The starting design is an 87-residue minibinder that rests mainly with its second and third helices against a HEAT repeat domain-containing protein from Planctomycetaceae. All structures and outcomes here are computed, with each effect taken from a model's assessment of the interface and none from experiment.

Target sequence: MKLIALCLLTLTLIGCSNSTPAAPEVSPGLTEAQLVPTLQKIAETGKYDDVLQDLTVGLENAGHMQQAVAVQSFQEISDPEDVKKQAAQVLETIKK

Starting design: QSLEEEIIILIKIFGQLTIEIIRFLKKNKLASKKDLRKILRILQNILVDIVERILEENGIERPPKSVRRALREVASDQSKILKKILQ

Backbone model:
Amino acid sequence: MKLIALCLLTLTLIGCSNSTPAAPEVSPGLTEAQLVPTLQKIAETGKYDDVLQDLTVGLENAGHMQQAVAVQSFQEISDPEDVKKQAAQVLETIKK
Amino acid sequence: QSLEEEIIILIKIFGQLTIEIIRFLKKNKLASKKDLRKILRILQNILVDIVERILEENGIERPPKSVRRALREVASDQSKILKKILQ
Repeated sequence: MKLIALCLLTLTLIGCSNSTPAAPEVSPGLTEAQLVPTLQKIAETGKYDDVLQDLTVGLENAGHMQQAVAVQSFQEISDPEDVKKQAAQVLETIKK
Repeated sequence: QSLEEEIIILIKIFGQLTIEIIRFLKKNKLASKKDLRKILRILQNILVDIVERILEENGIERPPKSVRRALREVASDQSKILKKILQ
């Protein structure tokens, strides 16, 4: 922890982070059984807007934290085909 | 400060450093759009690994809700910022 604390102090001078007030209440998230079908639908359609929050929280609850972070990138992707590819990659990861 | 608060500070600082790296690479034409997306994903995965390892070393198998929220929020903000950088 001592080395990490020193790094944190040094890096604080580089940039300003935007602190946001507490977010509104979040849904309980998708169940573990719902994760695969939901990702399959995104992989087929490229549409995620209605389910992103529920998917994210469901992935967190199932212990797939890296995948919960990865699906945030859907928001920067303009091409639906690239969304389909990433959803398929996430799907393959959570299956094994 | 508690371990949880220290980890949240780490998440925010690492998250901002990641964005500064991406801005630098874009400004100096050192990476393509595809490369910048890949770099962001790699650094995001590294951060999650670091956080989970710190928690595991302290006997915490699963991140607390506040840590999970911080990771999610930083990742979402980074994705929105990357979209603007690549426009």

The binder covers a mostly helical stretch of the target from Thr56 to Glu76. In the middle, binder Val48, Leu71 and Ala75 lie against target Met65 and Val69. At either end, binder Arg72 and Arg37 form salt bridges with target Glu60 and Glu76, respectively. Helix 1 touches the target's N-terminal segment. Each trial mutates the baseline, the best design so far.

Trial 1 changes Val48 to Ser in helix 2, and the variant is predicted to bind far worse. Valine sits against target Met65, Gln66 and Val69, whereas with serine the model cannot place the binder reliably. A small polar side chain probably leaves this largely hydrophobic patch poorly filled.

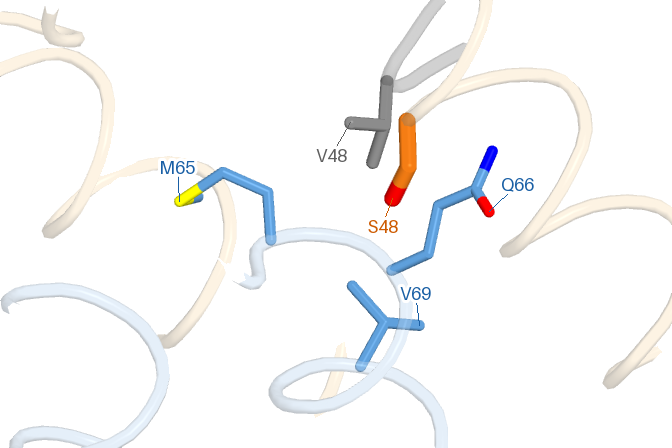
Val48 to Ser near target Met65, Gln66 and Val69, with the old side chain gray, the new one orange and the target's residues blue. Dashes in these pictures mark polar contacts in a single prediction; the discussion ignores those that don't recur across predictions.

Trial 2 combines Ile13 to Thr and Leu17 to Glu in helix 1, and is predicted to bind better. Ile13 touches target Leu8 and Leu11, but neither new residue makes lasting contact, and neither does Leu17. The binder shifts, and its Arg41 trades a hydrogen bond with target Gln86 for one with the Gln66 backbone. Ile13's contacts seem dispensable, though the gain cannot be assigned to either mutation. Both enter the baseline.

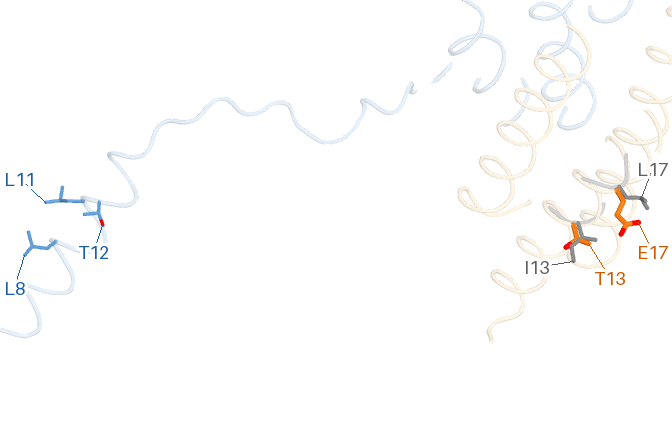
Ile13 to Thr and Leu17 to Glu, with target Leu8, Leu11 and Thr12.

Trial 3 makes Leu71 to Ser and Arg72 to Ala in helix 3, and predicted binding is much worse. Leu71 covers target Met65, while Arg72 lies against Thr56 and pairs with Glu60. The variant has no dependable placement, which could reflect the lost hydrophobic bulk, the lost charge or both.

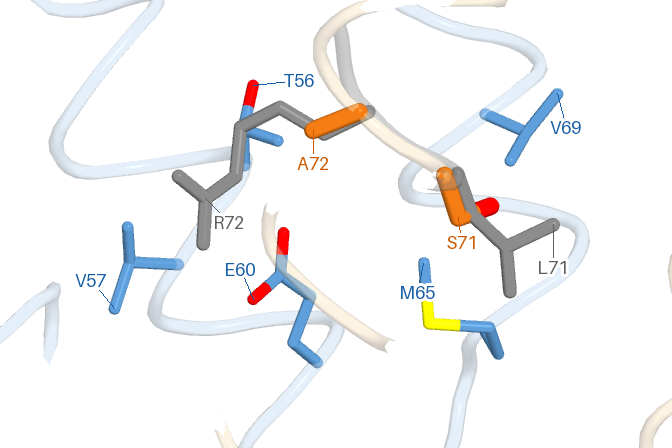
Leu71 to Ser and Arg72 to Ala, overlaid on the baseline pose beside target Thr56, Val57, Glu60, Met65 and Val69.

In trial 4, Leu86 to Glu at the end of helix 3 is predicted to bind far worse. Leucine only grazes target Glu76, glutamate makes no regular contact, and the binder moves. Repulsion between the two glutamates is possible, but so faint a contact hardly explains the size of the loss.

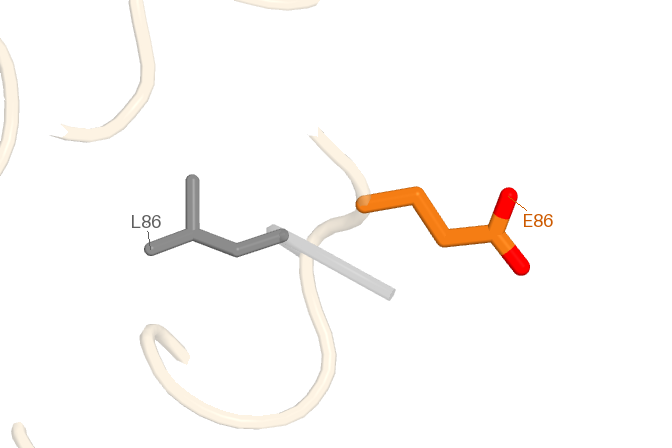
Leu86 to Glu, with no target residue close enough to draw.

Trial 5 pairs Arg41 to Glu in helix 2 with Lys83 to Phe in helix 3, and is predicted to bind much worse. Arg41 bonds to the target's Gln66 backbone and touches Ala70, and Lys83 rests against Glu76. The variant's placement is uncertain. Two positive charges disappear from a face that meets acidic residues, but their effects cannot be separated.

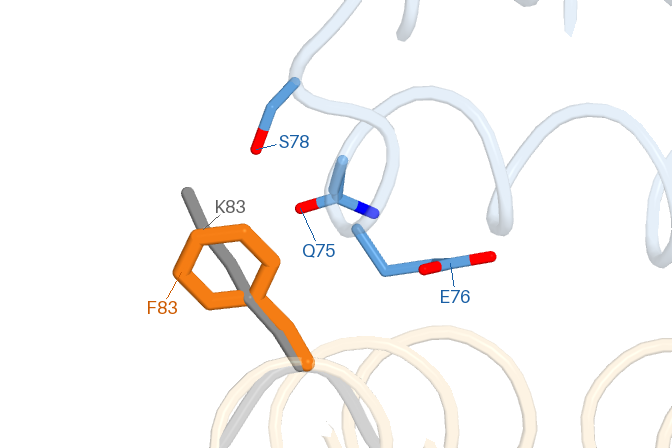
Lys83 to Phe, overlaid on the baseline pose beside target Gln75, Glu76 and Ser78.

Trial 6 changes Arg68 to Lys in helix 3, and the design is predicted to bind worse. Lysine still lies against target Glu60 and Met65 but lacks arginine's hydrogen bond to Asn61. The binder shifts, and its loop residue Arg62 loses its bond to the Asn61 backbone. Charge alone seems insufficient here, perhaps because arginine's guanidinium group offers more reach and more hydrogen-bond donors.

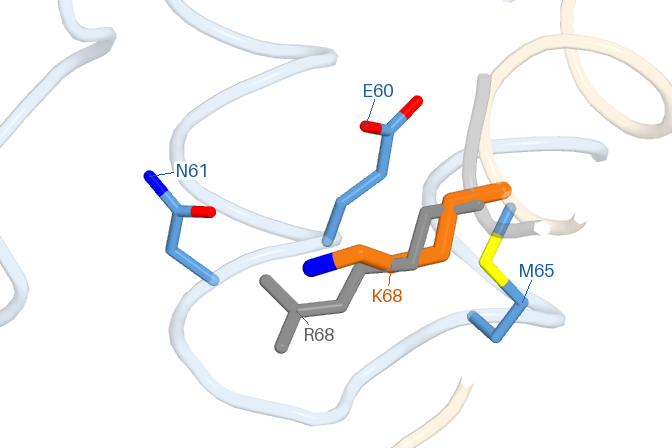
Arg68 to Lys, with target Glu60, Asn61 and Met65.

With Asn45 to Asp in helix 2 and Ser76 to Gly in helix 3, trial 7 is predicted to bind far worse. Aspartate keeps asparagine's packing and backbone hydrogen bond with target Gln66. Glycine loses serine's bond to Gln75 and only brushes that residue and Gln72, while binder Arg41 lets go of the Gln66 backbone. The added negative charge, the missing hydroxyl and glycine's tendency to loosen helices could all contribute.

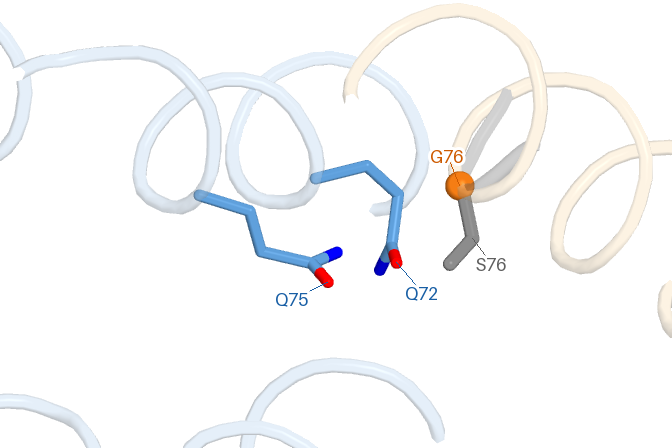
Ser76 to Gly, with target Gln72 and Gln75.

Trial 8 introduces Arg41 to Pro and Lys83 to Glu, and predicted binding is far worse. The baseline's contacts with target Gln66, Ala70 and Glu76 give way to an unreliable pose. Proline may distort helix 2 and glutamate may repel target Glu76, and either could account for the result.

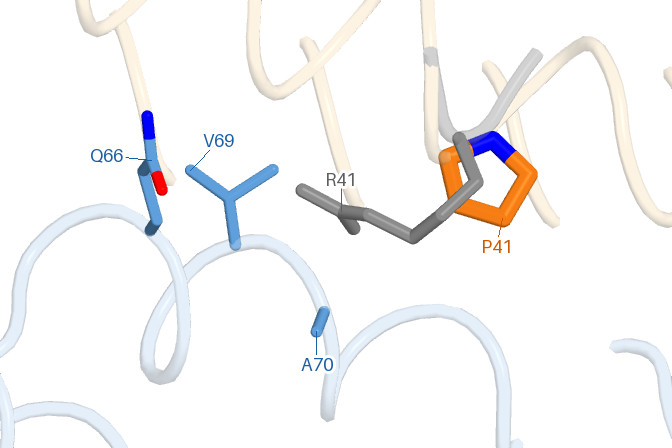
Arg41 to Pro, overlaid on the baseline pose beside target Gln66, Val69 and Ala70.

Trial 9 combines Glu6 to Arg in helix 1 with Ser79 to Ala in helix 3, and is predicted to bind better. Position 6 has no lasting target contact either way. Alanine gives up serine's hydrogen bond to the target's Gln72 backbone but stays against Glu76. As the binder shifts, its Arg41 switches from the Gln66 backbone to Ser73. Alanine's preference for helices or the more positive net charge may help. Both mutations are carried forward.

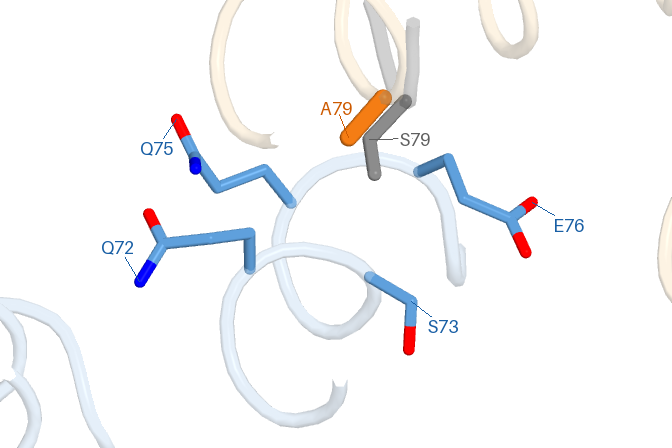
Ser79 to Ala, with target Gln72, Ser73, Gln75 and Glu76.

Leu71 to Phe, in trial 10, is predicted to bind better. Leucine reaches only target Met65, whereas phenylalanine, in a shifted pose, reaches Val69 too. The larger ring probably covers the hydrophobic patch more fully. Phe71 joins the baseline.

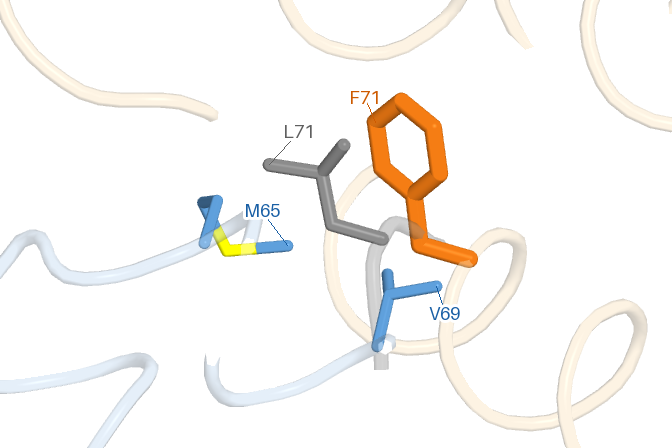
Leu71 to Phe, with target Met65 and Val69.

Trial 11 changes Arg68 to Tyr, and the variant is predicted to bind worse. Tyrosine touches target Glu60 and Met65 and bonds to the Glu60 backbone, and the binder moves, bringing its Pro63 against Met65. As with lysine, however, the bond to Asn61 is gone, which suggests that this bond matters more than the new contacts.

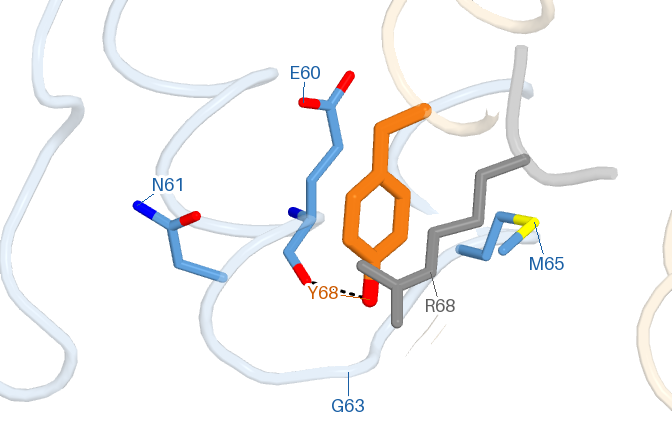
Arg68 to Tyr, with target Glu60, Asn61, Gly63 and Met65.

In trial 12, Arg69 to Tyr in helix 3 makes predicted binding worse. Arginine has no regular partner, while tyrosine reaches target Pro24, outside the main site. In the shifted pose, binder Pro63 meets Met65 and binder Arg68 forms a salt bridge with Glu60. These added contacts do not explain the decline.

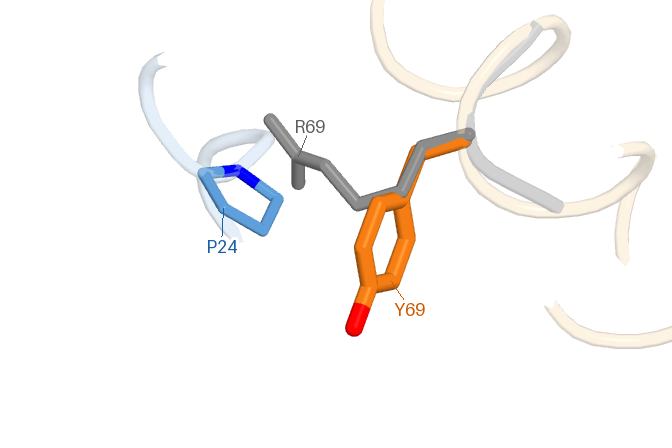
Arg69 to Tyr, with target Pro24.

Trial 13 changes Arg6 to His and is predicted to bind about as well as the baseline, which keeps arginine. Neither side chain holds a target contact. Since histidine is mostly neutral, a positive charge here appears unnecessary.

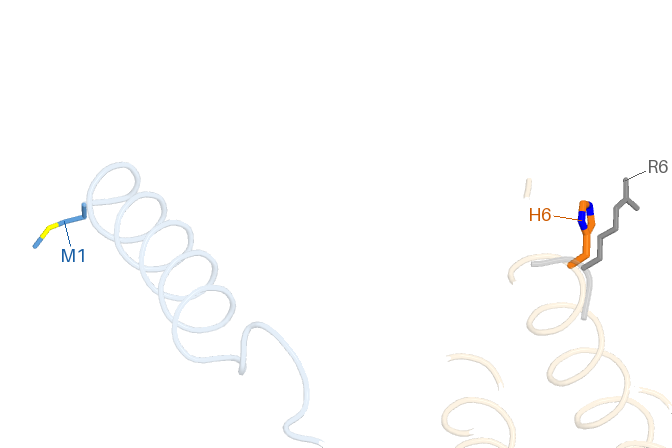
Arg6 to His, with target Met1.

Trial 14, Arg69 to Ile, is predicted to bind worse. Isoleucine skims target Ala23 where arginine has no lasting contact, and the binder shifts, with its Pro63 again meeting Met65. Like tyrosine, isoleucine removes a charge that may help at a distance.

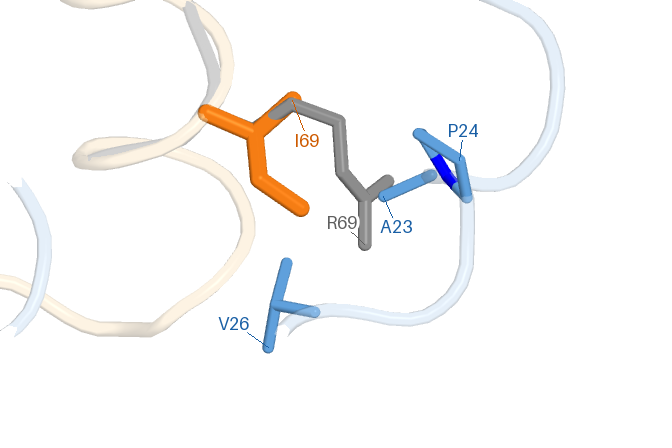
Arg69 to Ile, with target Ala23, Pro24 and Val26.

Trial 15 brings together Arg37 to Phe in helix 2 and Leu82 to Ser in helix 3, and is predicted to bind much worse. Both original residues lie against target Glu76, with Arg37 forming a salt bridge, and neither replacement keeps contact. The binder moves, and its Ser76 loses the bond to target Gln75. Together the mutations appear to release this end of the interface.

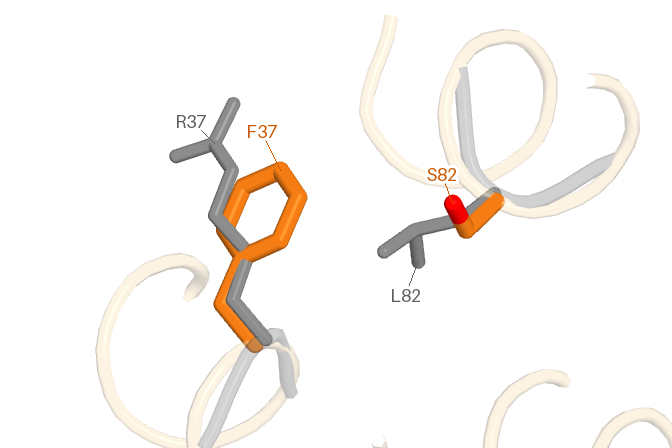
Arg37 to Phe and Leu82 to Ser, with no target residue close enough to draw.

For trial 16, Glu73 to Arg in helix 3, predicted binding is worse. Neither residue has a steady target partner, though the binder shifts and its Pro63 touches Met65. The contacts give no clear cause, but extra positive charge is evidently no general remedy.

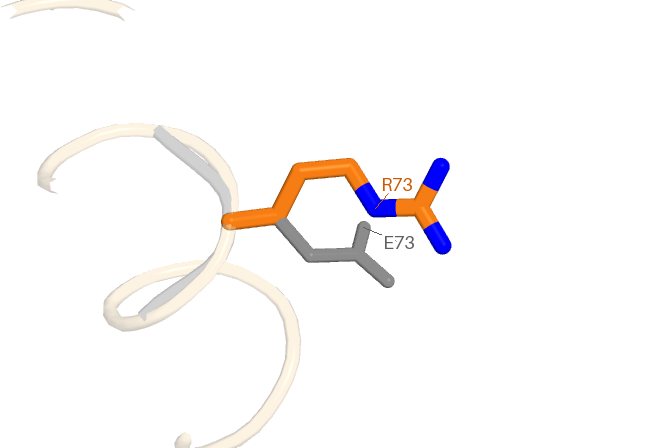
Glu73 to Arg, with no target residue close enough to draw.

Trial 17 changes Arg69 to Leu, and this design is predicted to bind worse. Leucine brushes target Glu25, and binder Pro63 again contacts Met65. Arginine outperforms all three uncharged replacements despite having no regular partner, possibly through long-range attraction or by suiting an exposed position.

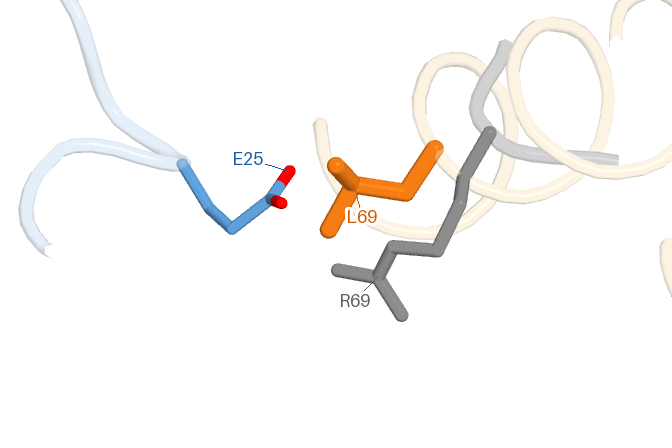
Arg69 to Leu, with target Glu25.

Trial 18 combines Arg41 to Trp with Leu82 to Arg and is predicted to bind far worse. In the baseline, these positions rest against target Ala70 and Glu76, respectively, but the variant cannot be placed with confidence. Tryptophan may crowd the interface, or arginine may fit poorly in leucine's place.

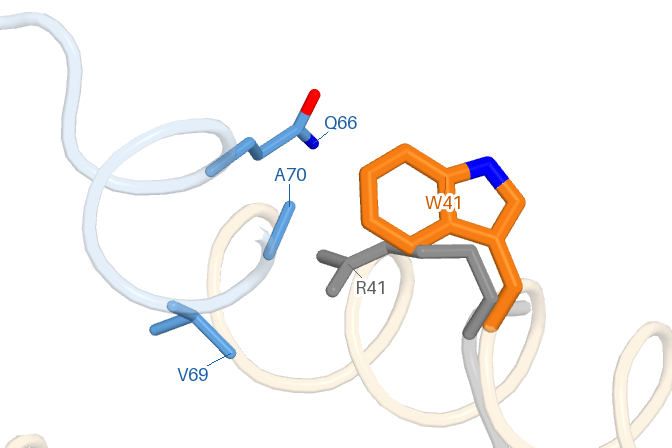
Arg41 to Trp, overlaid on the baseline pose beside target Gln66, Val69 and Ala70.

The best design is that of trial 10, carrying Glu6 to Arg, Ile13 to Thr, Leu17 to Glu, Leu71 to Phe and Ser79 to Ala. It has a confidently modelled interface and is predicted to bind far better than the starting design.

Final design: QSLEERIIILIKTFGQETIEIIRFLKKNKLASKKDLRKILRILQNILVDIVERILEENGIERPPKSVRRAFREVASDQAKILKKILQ

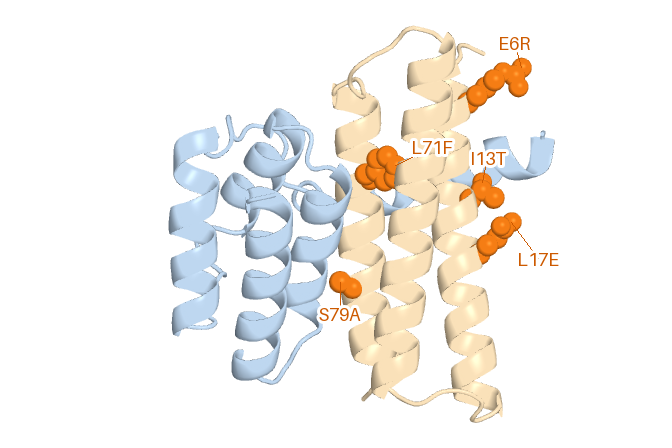
The whole final complex, with the target pale blue, the binder pale orange and side chains that differ from the start as orange spheres.

The predictions favor a hydrophobic center over the target's Met65, Gln66 and Val69, with valine at binder position 48 and phenylalanine at 71. Around it, they favor arginine at binder position 68, where it bonds to target Asn61. Binder Arg72 and Arg37 pair with target Glu60 and Glu76, Asn45 and Asp49 bond to Gln66, and Ser76 bonds to Gln75. Binder Arg41 rests on target Ala70, and Ala79, Leu82 and Lys83 surround Glu76. These are worth keeping, although most were tested only in pairs and Asp49 not at all. Helix 1 needs no steady target contact.

The predictions argue against small polar residues in the center, glutamate near target Glu76, and replacing binder Arg69, Glu73 or Leu86 merely because they make little contact. Extra contacts at the edge, such as binder Pro63 against target Met65, are not enough to improve predicted binding.